The starting design was a 115-residue nanobody (VHH) set against a bacterial acylphosphatase, where it covered a helix, the neighbouring strands and a connecting loop.

Target sequence: MEIVRKHIRFTGMVQGVGFRYKSSYVARSLGITGWVRNNADDSVEMEAQGTEEQIYRLLKMLNKDSYIRIDKIETDKLPVENAERSFRIIGY

Starting nanobody: QLQLVESGGGLVQAGGSMRLSCAASRNIDDFSLGWHRQAPGKQRELVAKILDDTPQYADSVKGRFTISRDNTKNTVYLQMNSLKVEDTAVYYCAALDFRALENYWGQGTQVTVSS

All structures and outcomes here came from computational prediction rather than measurement, so real binding may differ. Residues are numbered sequentially along each chain, not by an antibody scheme.

The nanobody's CDR3 spanned helix and strands. Its Phe98 and Arg99 lay on the helix around target Tyr56, its Leu101 reached a patch around target Ile8, Leu59 and Ile73, and its Asn103 sat beside target Lys72. From CDR2, Lys49, Leu51, Asp52 and Gln56 met the end of the helix and the following loop, between target Lys60 and Ile68. Each candidate was made from the template, meaning the best design up to that point, and compared with it.

## Candidate 1: L51Q

L51Q, in CDR2, was predicted to stabilize the complex and became the template. Leucine had rested against target Lys60, Asn63 and Lys64. Glutamine still lay against Lys60 and added hydrogen bonds to its backbone and to Asn63. Pairing with these polar groups apparently outweighed a few losses elsewhere, including the salt bridge from binder Asp52 to target Lys64.

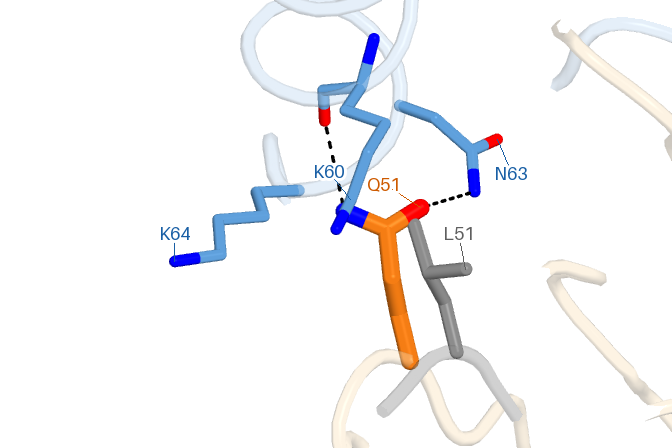
L51Q beside target Lys60, Asn63 and Lys64, with the old side chain in gray, the new one in orange and target residues in blue. Only one of the repeated predictions is pictured each time, with dashes for its possible hydrogen bonds; the text goes by what most predictions agree on, which may be fewer bonds.

## Candidate 2: F98Q+L101E

The CDR3 pair F98Q+L101E came out far behind in the prediction. In the template, Phe98 had covered target Tyr56, Leu59, Lys60, Asn63 and Ile73, while Leu101 touched target Lys6 and Thr75. The candidate could not be placed reliably, so its contacts were unknown. Polar side chains probably suited this largely hydrophobic surface poorly, though the two mutations could not be judged separately.

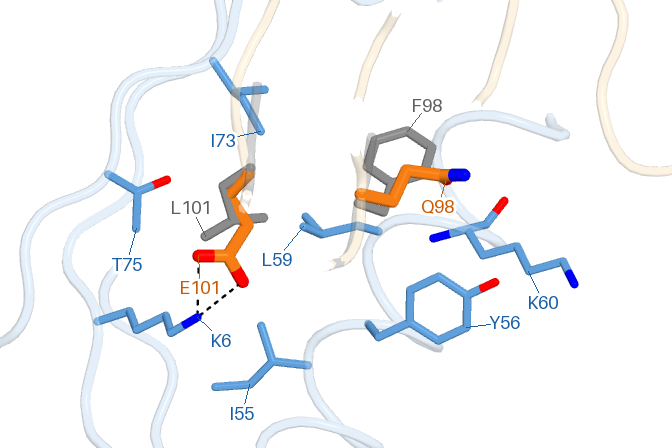
F98Q+L101E with target residues including Lys6, Tyr56, Leu59 and Ile73.

## Candidate 3: R99L

R99L was predicted to diminish binding and was dropped. This CDR3 arginine had both leaned on target Tyr56 and formed a salt bridge with target Glu53. Leucine preserved the contact with the ring but had no charge to offer the glutamate, which likely explained the loss.

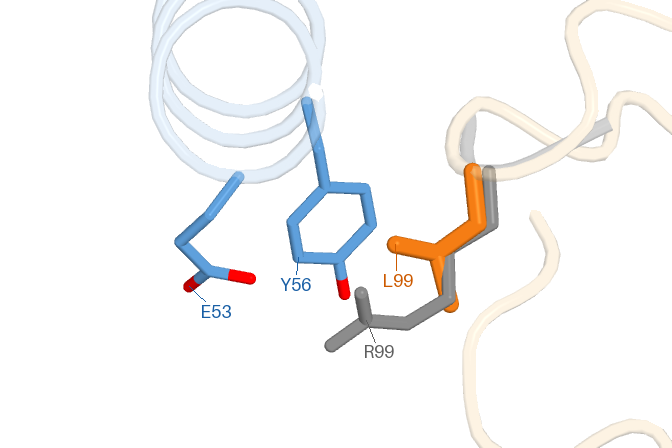
R99L next to target Glu53 and Tyr56.

## Candidate 4: R99V

With R99V, the design fell far behind the template in the prediction. Valine also touched target Tyr56 without engaging Glu53, and binder Phe98 lost contact with target Ile73. CDR2 gained contacts with target Lys64, but these did not compensate. The short, branched side chain may have unsettled CDR3 in addition to removing the charge.

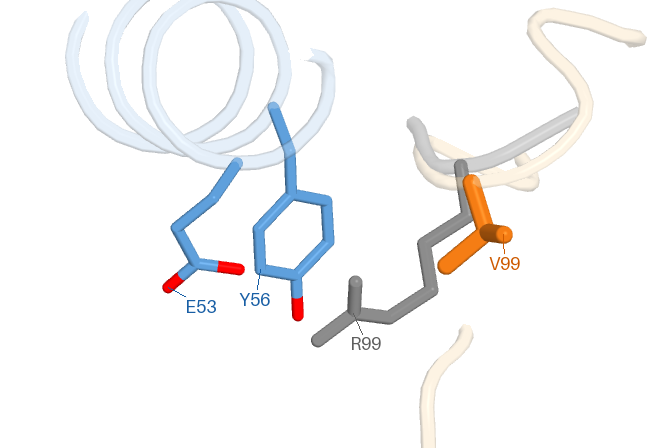
R99V with target Glu53 and Tyr56.

## Candidate 5: F98V+R99K

F98V+R99K was predicted to destabilize the complex severely. No trustworthy arrangement emerged, leaving it unclear whether lysine could take over arginine's salt bridge to target Glu53. Valine is much smaller than the ring that had stretched from the target helix to Ile73, so lost packing was a plausible cause, but either mutation could have contributed.

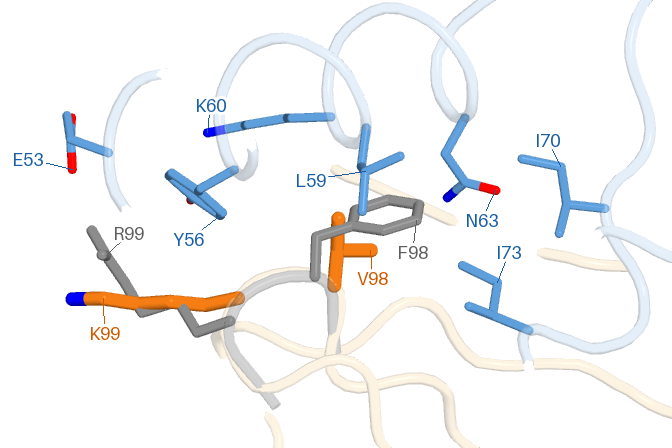
F98V+R99K among target residues including Glu53, Tyr56, Leu59 and Ile73.

## Candidate 6: R99Q

R99Q came out far behind in the prediction. Glutamine stayed against target Tyr56, and binder Gln51 picked up a contact with target Lys64, but the salt bridge to Glu53 was gone again. Taken with leucine and valine, this suggested that position 99 needed arginine's charge and reach, and that polarity alone was insufficient.

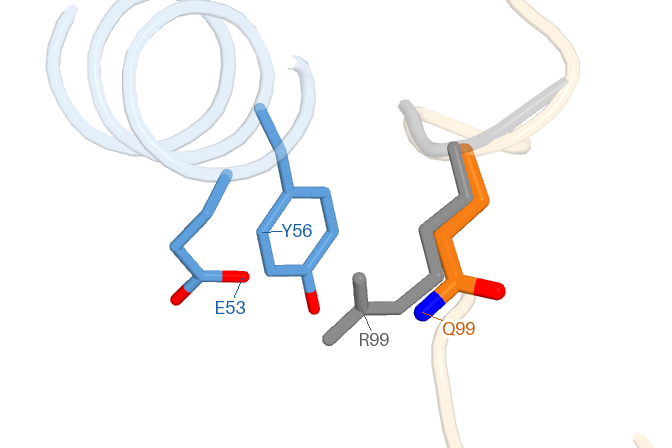
R99Q alongside target Glu53 and Tyr56.

## Candidate 7: L101W

The CDR3 mutation L101W was predicted to diminish binding sharply, leaving the template unchanged. Tryptophan retained leucine's contacts with target Lys6 and Thr75 and added Ile8, Ile55, Leu59 and Ile73. Those gains did not explain the result. Possibly the bulky ring fitted between helix and strands only with strain.

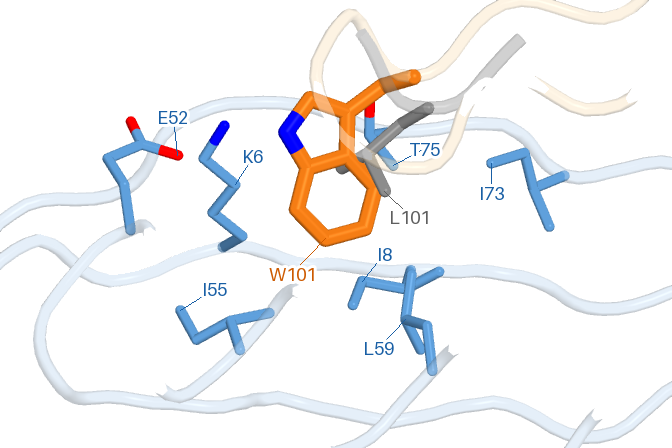
L101W amid target residues including Lys6, Ile8, Ile55, Leu59 and Ile73.

## Candidate 8: T54D+L101I

T54D+L101I came out far ahead in the prediction, and both mutations entered the template. Isoleucine kept the contacts with target Lys6 and Thr75 and also reached Ile8, Leu59 and Ile73, apparently a good shape for this hydrophobic patch. In CDR2, Thr54 had made no consistent contact, and Asp54 only grazed target Lys64, although its negative charge might have complemented that lysine. The contacts pointed toward Ile101, but neither mutation was tested alone.

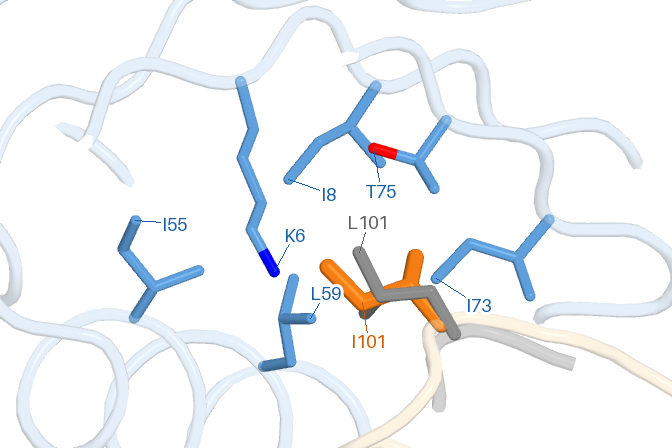
L101I surrounded by target Lys6, Ile8, Ile55, Leu59, Ile73 and Thr75.

## Candidate 9: D54R+I101M

D54R+I101M was predicted to destabilize the complex substantially and was discarded. Arg54 formed a hydrogen bond to the backbone of target Lys64, though it also brought positive charge near that lysine. Met101 held the hydrophobic patch but lost target Lys6. CDR2 gained further contacts, while framework His36 left target Arg69 and framework Trp105 lost its bond to the backbone of target Asp71. This candidate alone could not apportion the cost.

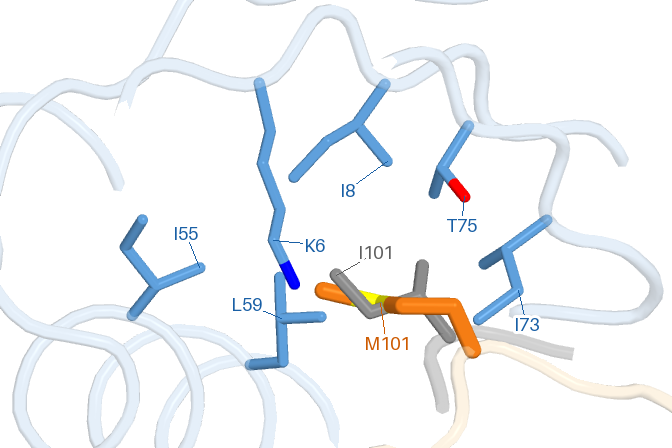
I101M with target Lys6, Ile8, Ile55, Leu59, Ile73 and Thr75.

## Candidate 10: K49Q

The prediction put K49Q far behind the template. This CDR2 lysine had donated hydrogen bonds to the backbone of target Asn63, Asp65 and Ile68, where the helix runs into the loop. Glutamine bonded only to Asn63, and framework contacts with target Arg69 and Asp71 disappeared. A long side chain ending in an ammonium group can gather several carbonyls at once, which the shorter, neutral amide probably could not.

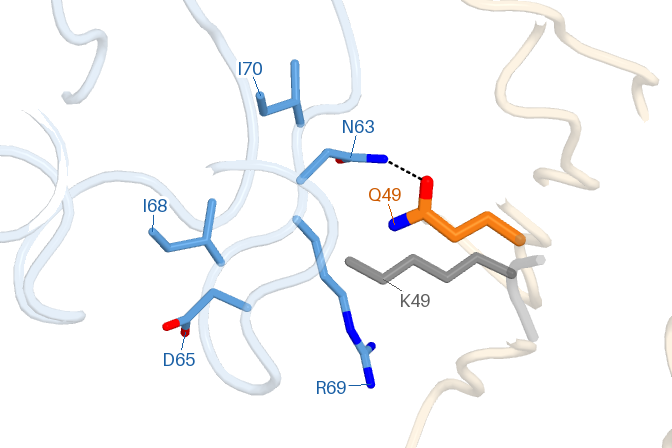
K49Q near target Asn63, Asp65, Ile68, Arg69 and Ile70.

## Candidate 11: Q51N

Q51N was predicted to diminish binding greatly. Asparagine kept the hydrogen bond to target Asn63 but lost both the packing and the backbone bond at Lys60. Binder Lys49 and Gln56 also lost bonds, to the backbone of target Asp65 and Lys64 respectively. Since the amide was retained and only one methylene removed, reach seemed to be the deciding factor.

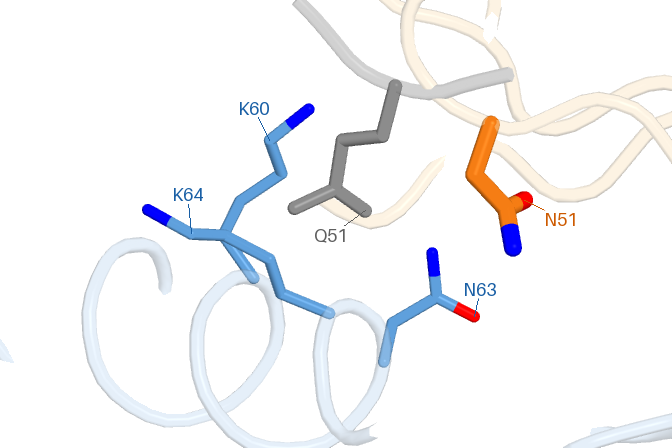
Q51N beside target Lys60, Asn63 and Lys64.

## Candidate 12: N103S

N103S, in CDR3, was predicted to boost binding and was carried into the template. Like asparagine, serine lay against target Lys72 and hydrogen-bonded to the backbone of Ile73. The unchanged contacts offered no explanation, although a smaller side chain may have settled more easily against the strand.

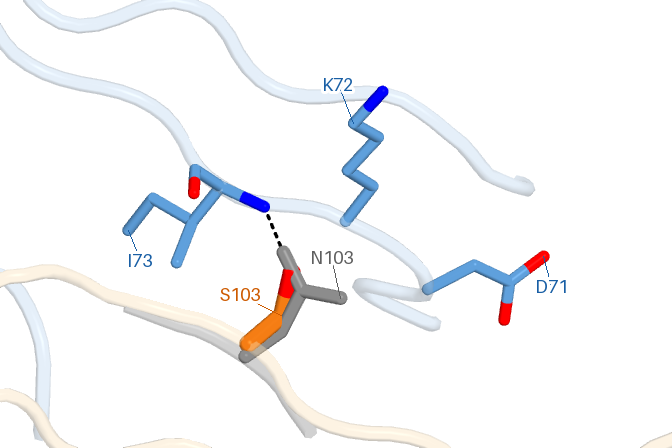
N103S along target Asp71, Lys72 and Ile73.

## Candidate 13: Q51D+R99F

Q51D+R99F finished far behind in the prediction. Asp51 made a salt bridge with target Lys60 in place of glutamine's hydrogen bonds and packing. Phe99 rested on target Tyr56 but could not pair with Glu53, and binder Gln56 slipped off target Ser66. Both mutations removed interactions that earlier candidates suggested were valuable, so both may have hurt.

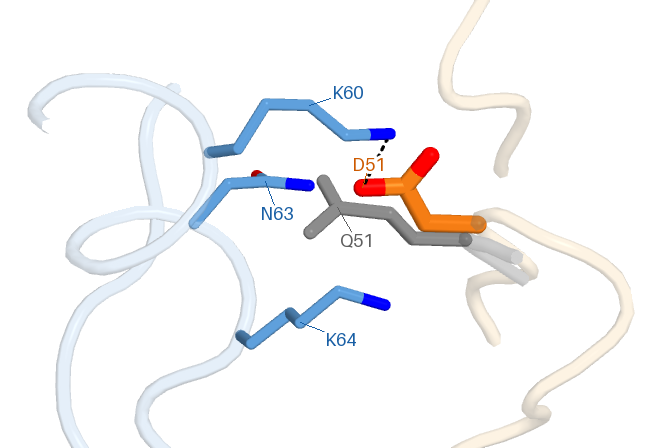
Q51D with target Lys60, Asn63 and Lys64.

## Candidate 14: D52Y

In CDR2, D52Y was predicted to destabilize the complex markedly. Aspartate had formed a salt bridge with target Lys60. Tyrosine instead lay along that lysine and hydrogen-bonded to it and to target Tyr56, while binder Gln56 lost touch with target Ser66. A compact negative charge seemed to serve this lysine-bearing stretch of helix better than a large neutral ring.

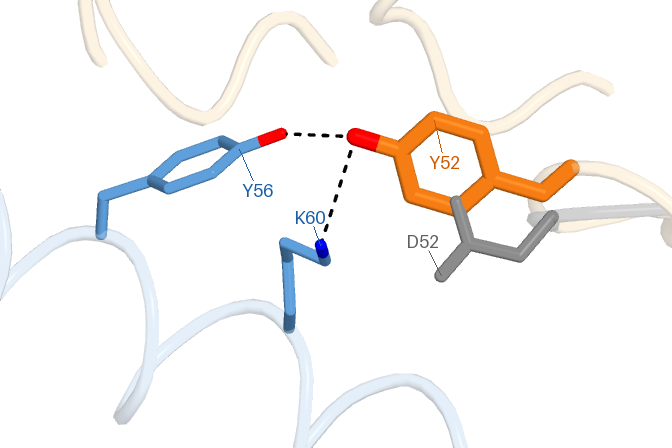
D52Y next to target Tyr56 and Lys60.

## Candidate 15: I101M

On its own, I101M came out behind in the prediction and was not kept. Methionine exchanged target Lys6 for Ile55 while retaining Ile8, Leu59, Ile73 and Thr75, and binder Phe98 gained target Ile70. The flexible chain may have fitted less snugly than isoleucine. The setback was smaller than for D54R+I101M, hinting that Arg54 had added a cost, although the templates differed at position 103.

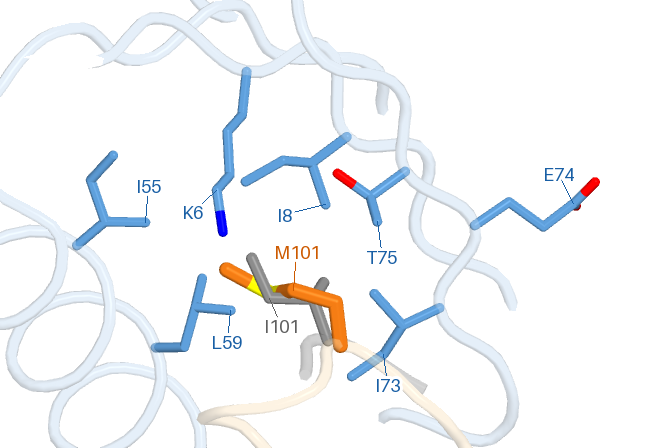
I101M among target residues including Lys6, Ile8, Ile55, Leu59 and Ile73.

## Candidate 16: Q51H+S103Y

Q51H+S103Y was predicted to diminish binding severely, and the template stood. The complex was too uncertain for its contacts to be read. Histidine may have failed to reproduce glutamine's bonds to target Lys60 and Asn63, or tyrosine may have crowded the strand at target Lys72 and Ile73.

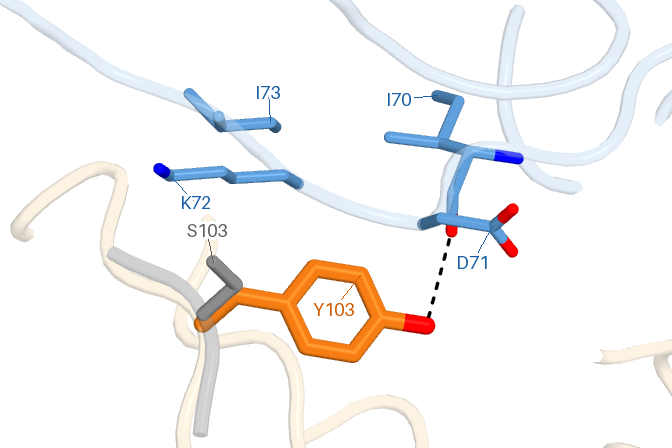
S103Y beside target Ile70, Asp71, Lys72 and Ile73.

## The resulting design

The best design was candidate 12, carrying L51Q+T54D+L101I+N103S. It came out far ahead of the start in the prediction, with a confidently modelled interface.

Final nanobody: QLQLVESGGGLVQAGGSMRLSCAASRNIDDFSLGWHRQAPGKQRELVAKIQDDDPQYADSVKGRFTISRDNTKNTVYLQMNSLKVEDTAVYYCAALDFRAIESYWGQGTQVTVSS

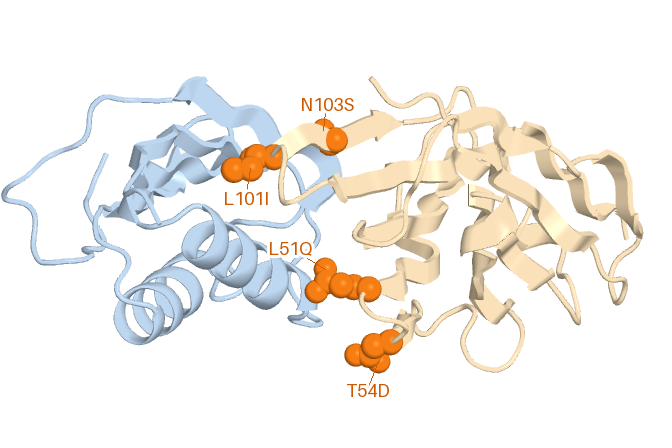
The whole final complex, with the target in pale blue, the binder in pale orange and side chains that differ from the start as orange spheres.

## What the target wanted from a binder

In CDR3, the predictions favored a hydrophobic centre with polar edges. Phe98 covered the helix around target Leu59, although it was only ever mutated in pairs. Isoleucine at 101 suited the patch around target Ile8 and Ile73, arginine at 99 paired with target Glu53 while resting on Tyr56, and a small serine at 103 lay along the strand.

In CDR2, they favored polar side chains of matching length and charge: lysine at 49 for the target loop's backbone, glutamine at 51 for target Lys60 and Asn63, and aspartate at 52 for target Lys60. Asp54 was compatible, but its own contribution remained uncertain. Binder Ser32, His36, Leu46, Gln56, Leu96 and Trp105 completed the interface and were never varied.

The predictions argued against neutralizing positions 49, 52 or 99, shortening Gln51, making 98 and 101 polar together, or placing tryptophan or methionine at 101. Shape and charge matching appeared to be better guides to predicted binding than simply touching more of the target.